# Minibinder variants against an Lcl C-terminal domain-containing protein

The target was an Lcl C-terminal domain-containing protein from Burkholderiales.

Target sequence: MIPCLAMARAALGATAWVLPVLCWSQPCELTGWAAGRPEQATQRYQDNGDGTVSDRRASITWMRCAVGQTWAQEHCTGKATRMTRNEASAEMEAFNQSGRHFHDDWRVPSLTELAYISAHGCSPPRTDVRLFPDTPADFFWTSTARRTGGIELDYFALGFGADGLKSSAADAMHHLRLVRTGL

Starting binder sequence: MLRVFINFKSGKTKEFEVPKSELDEVIKSLEKAGFKVVYKDEDDDDAIFLVNVNEEDDDIEYVVILDLGDD

Co-folded model of the target and the binder:
Amino acid sequence: MIPCLAMARAALGATAWVLPVLCWSQPCELTGWAAGRPEQATQRYQDNGDGTVSDRRASITWMRCAVGQTWAQEHCTGKATRMTRNEASAEMEAFNQSGRHFHDDWRVPSLTELAYISAHGCSPPRTDVRLFPDTPADFFWTSTARRTGGIELDYFALGFGADGLKSSAADAMHHLRLVRTGL
Amino acid sequence: MLRVFINFKSGKTKEFEVPKSELDEVIKSLEKAGFKVVYKDEDDDDAIFLVNVNEEDDDIEYVVILDLGDD
């Protein structure tokens, strides 16, 4: 994390004070989520009360827990699973066959979709943990392939920890958060 | 707002946000620096990928630009 010396200096006036100010990165917040403040909320995110949350602007619905965790009233219990890209596709298919949450169209998110729930310049995990509790501060798979010269070699994974983006071979091990189109 | 990722050959990533109105200038600057725009991925319409075709630039491998919508 880059120190917030500029903010500390502004708060203390023009004095060149170089004490190591403990520069707290704020917890990450998503634009349009303000639980308990309905007049100031943009109403972008709707908690469905069943372990899912809908993004009304993008018309998609997220599982609030990462794959491997279990939704238990405001928390995601258990350890989030890391898996290969092929295992992520298999987990998506198994989840759809189970009929959970009354839908069968859950999928691996695109890079842009996953970035909707990723924050920047804040303390990991890089998401709003009030909306996505117990999120691992590590990489999550996307469906977006890295293309070089038209050859599909890797898939992007988006980081919710210190690192932001990587291109990973299919046998790398990353977390998965499922999404579906629709509210 | 646009989220920009600069991925270095070291594996490190630098990221920042710019207003959507600056997209054309960002693209033009990257093309002048030796990047080739690869179109939006077929599975991610809001992502623009640029690969470094300038062999003289040995630090940056690729740039990814994501359109995160209005704000």

All structures and outcomes below are a model's predictions, unverified by experiment.

## 1. Asp67

The first variant had glutamate in place of binder Asp67, which grazed target Thr112 and Tyr116. The predicted effect was negative. Glu67 brushed only Thr112, and binder Leu68 lost its packing against target Ala115, so the longer side chain may have unsettled its neighbor.

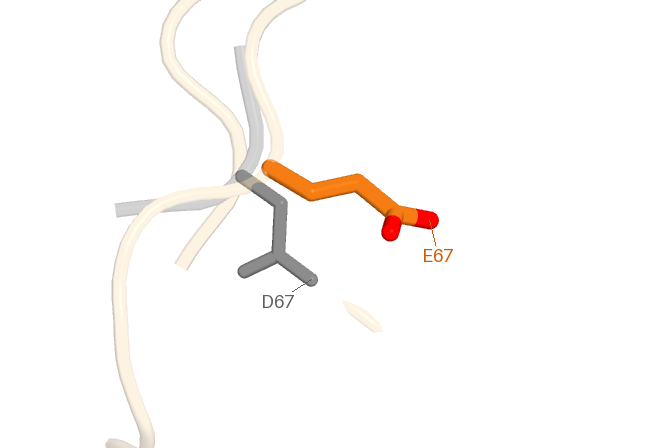
Glutamate in place of Asp67, with the old side chain gray, the new one orange, and target residues blue wherever close enough to be drawn. In every panel, a dashed line is a polar contact in that particular model; the discussion ignores those that don't recur across predictions.

## 2. Phe5

Arginine went in place of binder Phe5, which lay against target Leu158, Gly164 and Leu165. Predicted affinity was far lower. The model found no reliable binding arrangement, probably because this nonpolar patch accommodates a charge poorly.

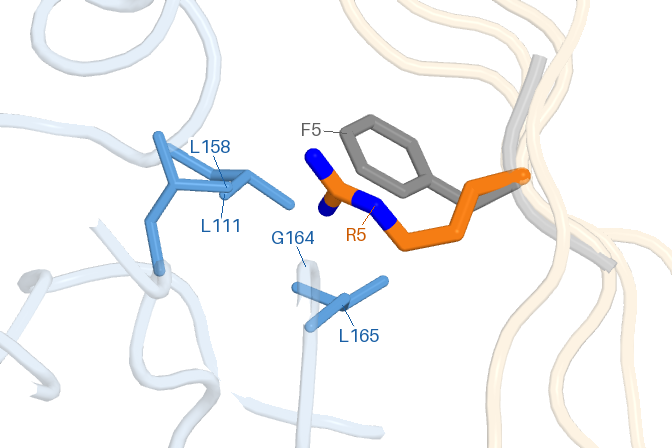
Arginine in place of Phe5, overlaid on the parent pose near target Leu158, Gly164 and Leu165.

## 3. Glu61 and Asp70

Leucine went in place of binder Glu61, which formed a salt bridge with target Arg146, and asparagine in place of Asp70, whose backbone hydrogen-bonded to target Arg57. By the model, this variant was much less likely to bind. Neither new residue held a contact, the binder shifted, and packing against target Ala115, His120 and Phe156 was reduced. Either change could have been responsible.

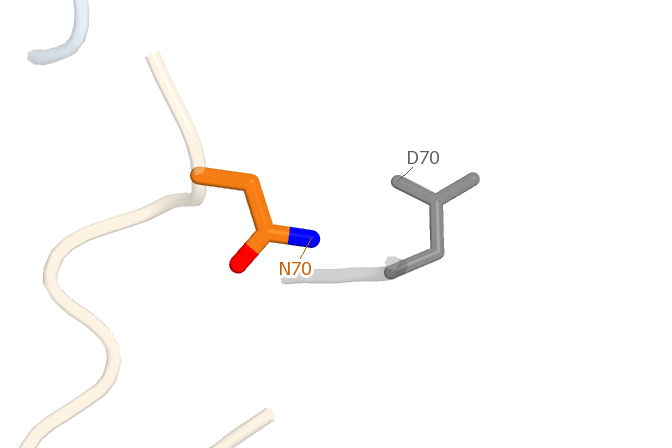
Asparagine in place of Asp70, with the parent overlaid on the variant's pose.

## 4. Phe5 and Thr13

This variant had tyrosine in place of binder Phe5, on the nonpolar patch, and leucine in place of Thr13, which hydrogen-bonded to the backbone of target Leu165. Predicted affinity was about the same, and the parent sequence stayed. Both new residues rested on target Gly164 and Leu165, while binder Asn7 lost its hydrogen bond to Leu165. Keeping an aromatic ring probably preserved the fit, and the leucine's packing may have offset lost hydrogen bonds.

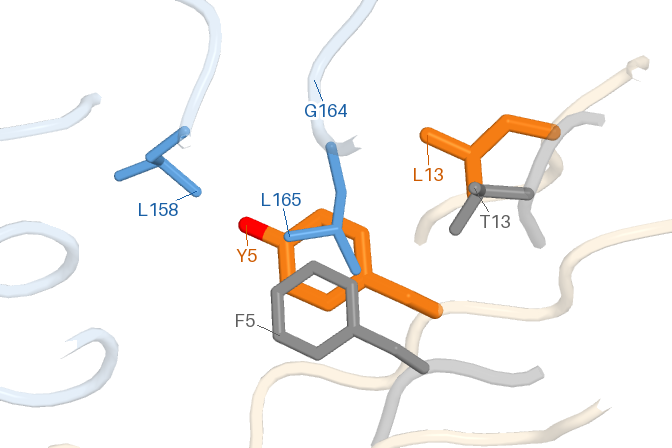
Tyrosine in place of Phe5 and leucine in place of Thr13, with target Leu158, Gly164 and Leu165.

## 5. Glu61 and Leu68

Aspartate went in place of binder Glu61, the partner of target Arg146, and lysine in place of Leu68, which packed against target Ala115 and Tyr116 and hydrogen-bonded through its backbone to target Arg57. The predicted effect was strongly negative. Asp61 kept the salt bridge, but Lys68 only skimmed target Tyr116 and Ser118. The lost leucine contacts were the likelier cause, though the changes were not separated.

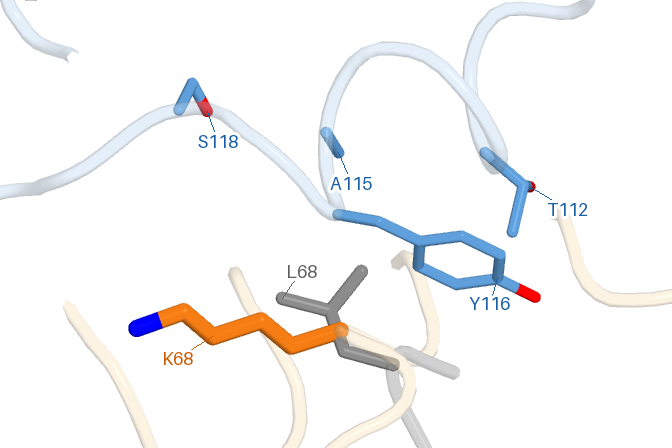
Lysine in place of Leu68, with target Ala115, Tyr116 and Ser118.

## 6. Glu61 and Asp70

The changes were tyrosine in place of binder Glu61 and glycine in place of Asp70, residues that bonded to target Arg146 and Arg57, respectively. Predicted affinity fell sharply. No dependable pose emerged; the missing charges or glycine's flexibility could have contributed.

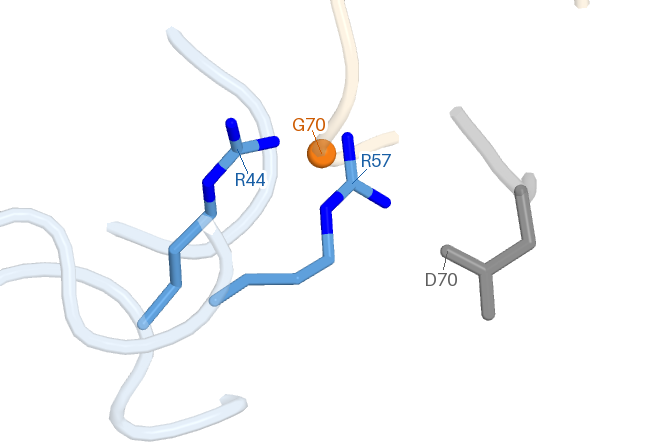
Glycine in place of Asp70, overlaid on the parent pose near target Arg44 and Arg57.

## 7. Leu68

Tyrosine went in place of binder Leu68, which contacted target Arg57, Ala115 and Tyr116. The model made this variant much less likely to bind. The binder moved, and Tyr68 retained only Tyr116. Together with the lysine variant, this suggested a site suited to a compact, nonpolar side chain.

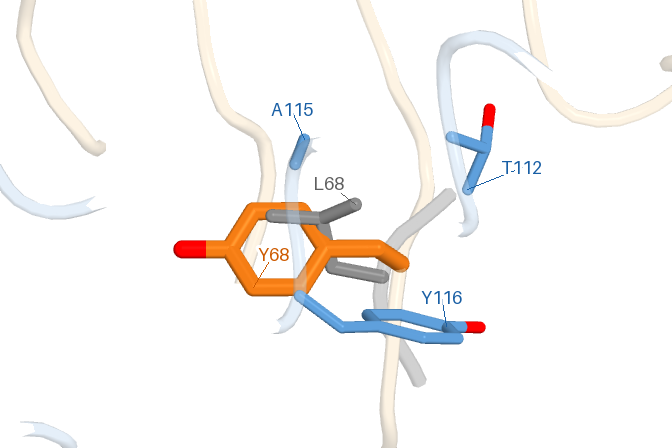
Tyrosine in place of Leu68, with target Ala115 and Tyr116.

## 8. Thr13 and Phe49

This variant had serine in place of binder Thr13, which bonded to the backbone of target Leu165, and tyrosine in place of Phe49, which lay against target Thr144 and Phe156. Predicted affinity was higher, and this became the parent sequence. Ser13 kept the hydrogen bond. Tyr49 stayed on Phe156 and traded Thr144 for packing and a hydrogen bond with target Arg146. Its hydroxyl plausibly helped, although neither change was tested alone.

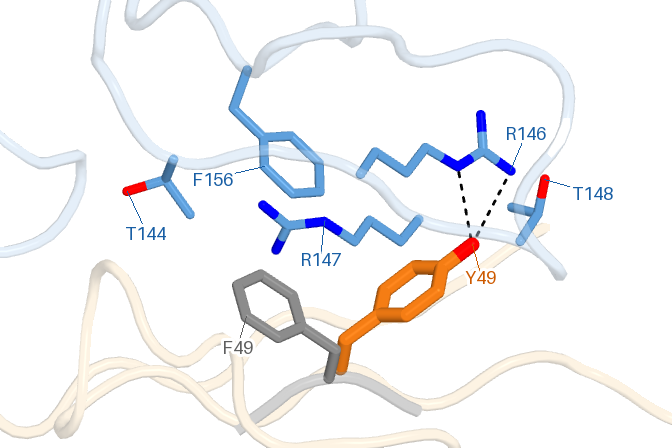
Tyrosine in place of Phe49, with target Thr144, Arg146 and Phe156.

## 9. Asp45

Proline went in place of binder Asp45, a loop residue with no lasting target contact. The predicted effect was positive, and the change was carried forward. Pro45 made no lasting contact either, so contacts did not explain the gain. Removing a charge from this acidic loop, or stiffening it, may have helped.

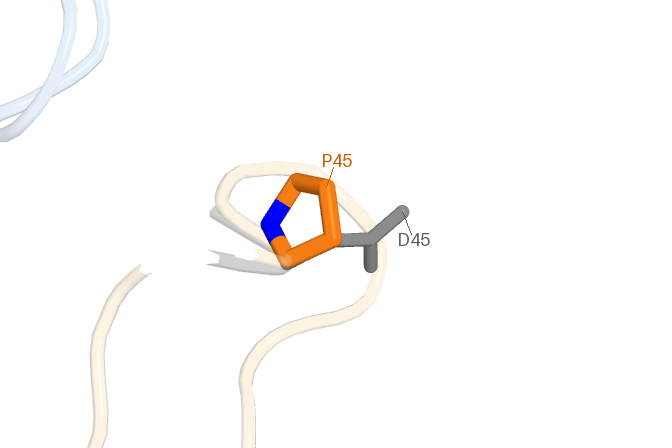
Proline in place of Asp45.

## 10. Glu15 and Val51

Serine went in place of binder Glu15, which touched target His120 and formed a salt bridge with target Arg126, and glutamate in place of Val51, which had no stable contact. The predicted effect was neutral, so neither was kept. Ser15 hydrogen-bonded to His120, and Glu51 grazed target Arg146 and Thr148. Binder Tyr39 and Tyr62 gained hydrogen bonds to the backbones of target Arg147 and Ser167, respectively, perhaps balancing the lost salt bridge.

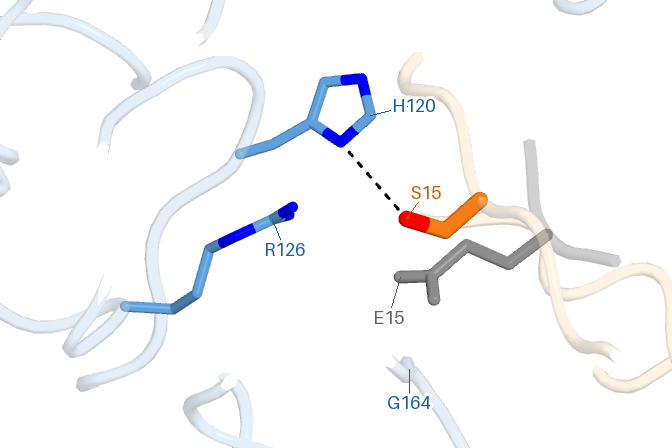
Serine in place of Glu15, with target His120 and Arg126.

## 11. Phe5

Asparagine went in place of binder Phe5, which covered target Leu158, Gly164 and Leu165. Predicted affinity was much lower. The binder adopted a different pose, with Asn5 making no consistent contact. The results with arginine, tyrosine and asparagine all pointed to a need for a large, largely nonpolar ring.

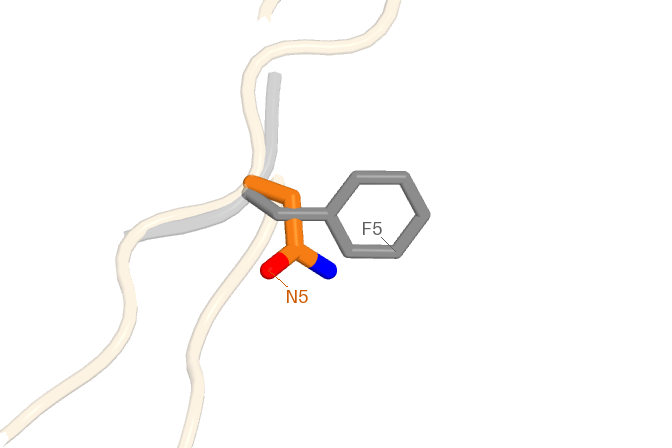
Asparagine in place of Phe5, with the parent overlaid on the variant's pose.

## 12. Asp46 and Val51

This variant had glycine in place of binder Asp46, which rested on target Thr112, and glutamate in place of Val51, which lacked a stable contact. It was more likely to bind, by the model, and became the parent sequence. Gly46 lost the contact, Glu51 brushed target Arg146 and Thr148, and binder Asn7 gained packing against target Leu165. The Tyr39 and Tyr62 hydrogen bonds from variant 10 returned, suggesting that Glu51 encouraged them, but the gain could not be assigned to one change.

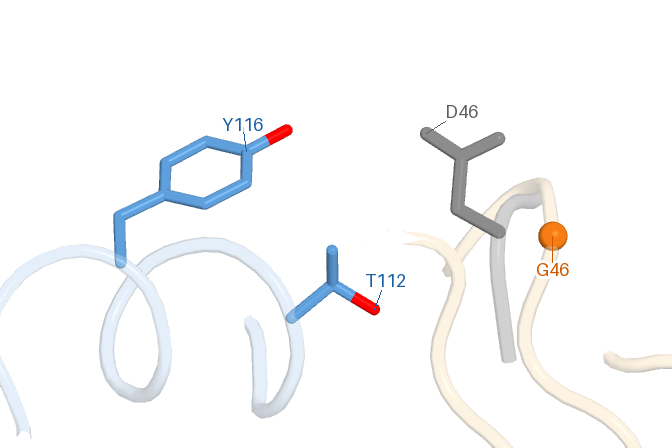
Glycine in place of Asp46, with target Thr112 and Tyr116.

## 13. Glu15 and Glu51

Leucine went in place of binder Glu15, which contacted target His120 and Arg126, and tyrosine in place of Glu51, which skimmed target Arg146 and Thr148. The predicted effect was negative. Leu15 kept His120 but lost the salt bridge, and Tyr51 held no contact. Removing two acids near target arginines probably reduced charge complementarity.

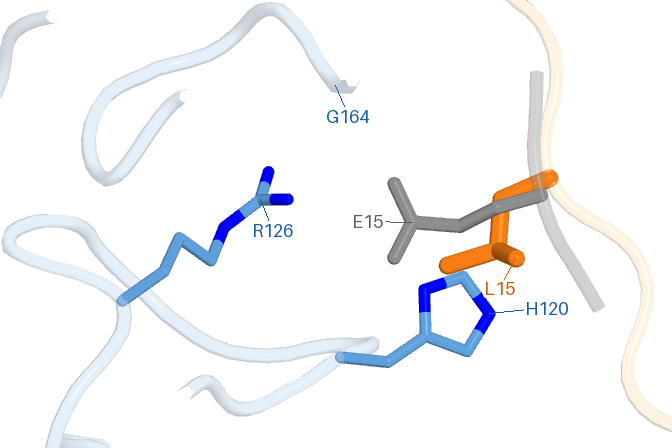
Leucine in place of Glu15, with target His120 and Arg126.

## 14. Asp44

Histidine went in place of binder Asp44, which touched target Ser110 and hydrogen-bonded to the backbones of target Leu111 and Thr112 and the side chains of Thr112 and Thr144. Predicted affinity dropped. His44 packed against Ser110 and Thr112 without those bonds, and binder Asp43 lost a salt bridge to target Arg147. Aspartate probably suited the exposed backbone NH groups at the start of this target helix.

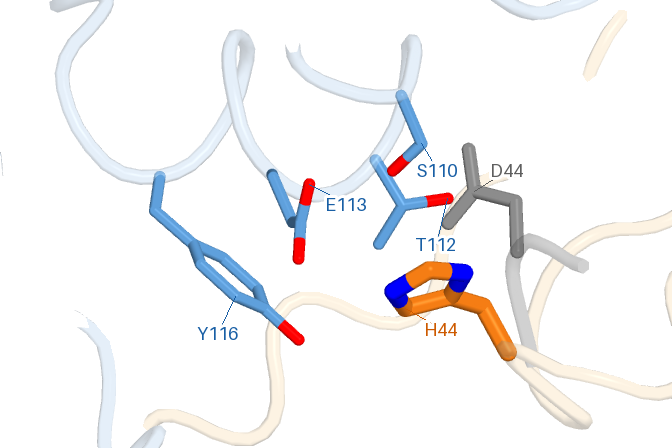
Histidine in place of Asp44, with the parent overlaid on the variant's pose near target Ser110 and Thr112.

## 15. Glu17 and Asp67

The changes were methionine in place of binder Glu17, which lay against target His120, and phenylalanine in place of Asp67, which grazed target Thr112 and Tyr116. By the model, binding was less likely. Both new residues merely repeated the old contacts, while binder Arg3, Asn7 and Tyr39 each lost an interaction. The extra nonpolar surface apparently found nothing further to cover.

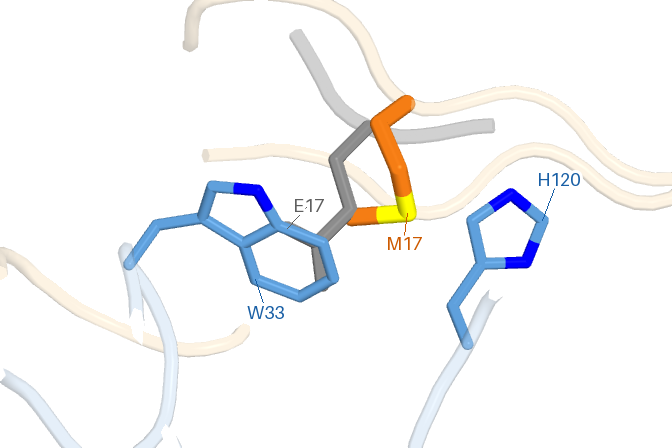
Methionine in place of Glu17, with target Trp33 and His120.

## 16. Ala47

Valine went in place of binder Ala47, which lightly touched target Thr112. Predicted affinity was essentially unchanged, and alanine stayed. Val47 only brushed target Thr112 and Thr144, probably too lightly to matter. Binder Glu51 gained a salt bridge to target Arg146, while binder Asp70 lost its bond to target Arg57.

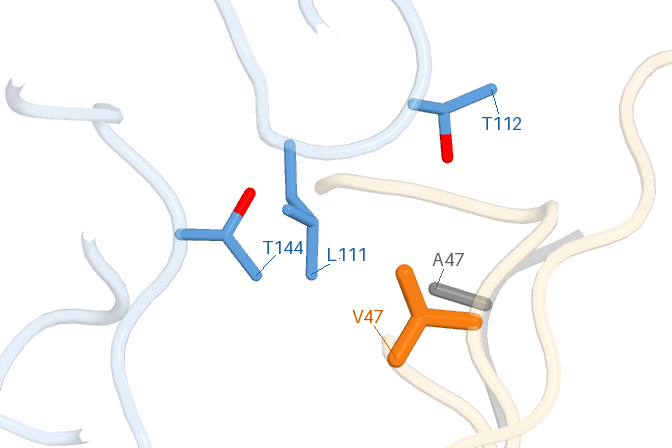
Valine in place of Ala47, with target Leu111, Thr112 and Thr144.

## 17. Pro45

Threonine went in place of binder Pro45, which by now grazed target Thr112. The predicted effect was neutral, and the parent sequence stood. Thr45 packed against Thr112, and binder Asp44 gained a hydrogen bond to target Ser110. Losing aspartate may therefore have mattered more in variant 9 than gaining proline's rigidity.

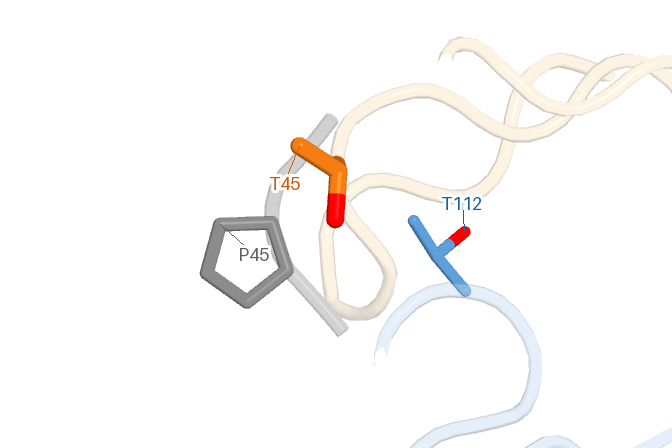
Threonine in place of Pro45, with target Thr112.

## 18. Asp44 and Val64

This variant had glutamate in place of binder Asp44, with its hydrogen bonds to target Leu111, Thr112 and Thr144, and alanine in place of Val64, which packed against target Phe156 and Leu165. Predicted affinity was lower. Glu44 only skimmed target Ser110 and Thr112, and Ala64 hardly reached Leu165. Glutamate was probably too long and alanine too small, though their effects were not separated.

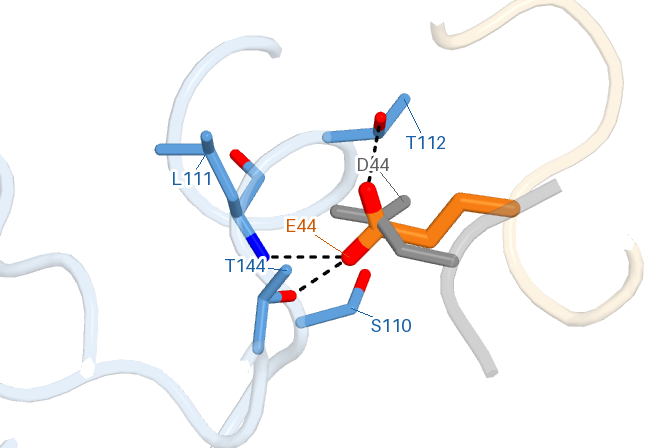
Glutamate in place of Asp44, with target Ser110, Leu111, Thr112 and Thr144.

## The best design and what the predictions favored

Variant 12 was best overall, carrying Ser13, Pro45, Gly46, Tyr49 and Glu51. Its predicted affinity was far higher than the starting design's, and its interface was modelled with confidence.

Final binder sequence: MLRVFINFKSGKSKEFEVPKSELDEVIKSLEKAGFKVVYKDEDDPGAIYLENVNEEDDDIEYVVILDLGDD

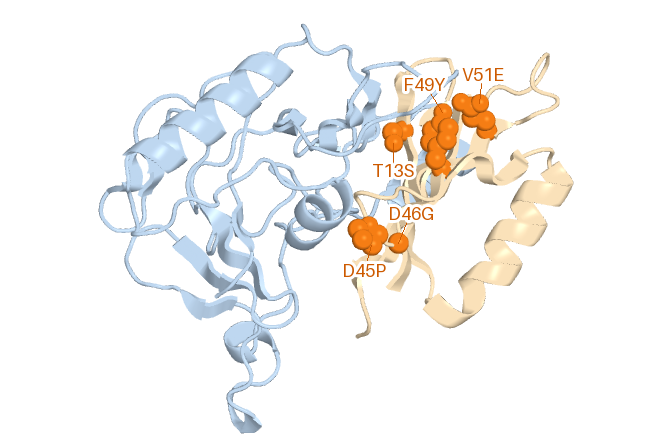
The final complex, with the target pale blue, the binder pale orange, and side chains that differ from the start as orange spheres.

The predictions favored an aromatic ring at binder position 5, over target Leu158, Gly164 and Leu165, and leucine at 68, against target Ala115 and Tyr116. Aspartate at 44 supplied hydrogen bonds at the start of the target helix. Less direct evidence supported valine at 64 and tyrosine at 49 against target Phe156, and a small hydroxyl side chain at 13 beside target Leu165. Acids at binder positions 15, 41, 43 and 61 paired with target Arg126, Arg147 and Arg146, while uncharged residues suited 45 and possibly 46.

The predictions argued against charged or small polar residues at 5, lysine or tyrosine at 68, larger side chains at 44 or 67, and replacing Glu61 and Asp70 together.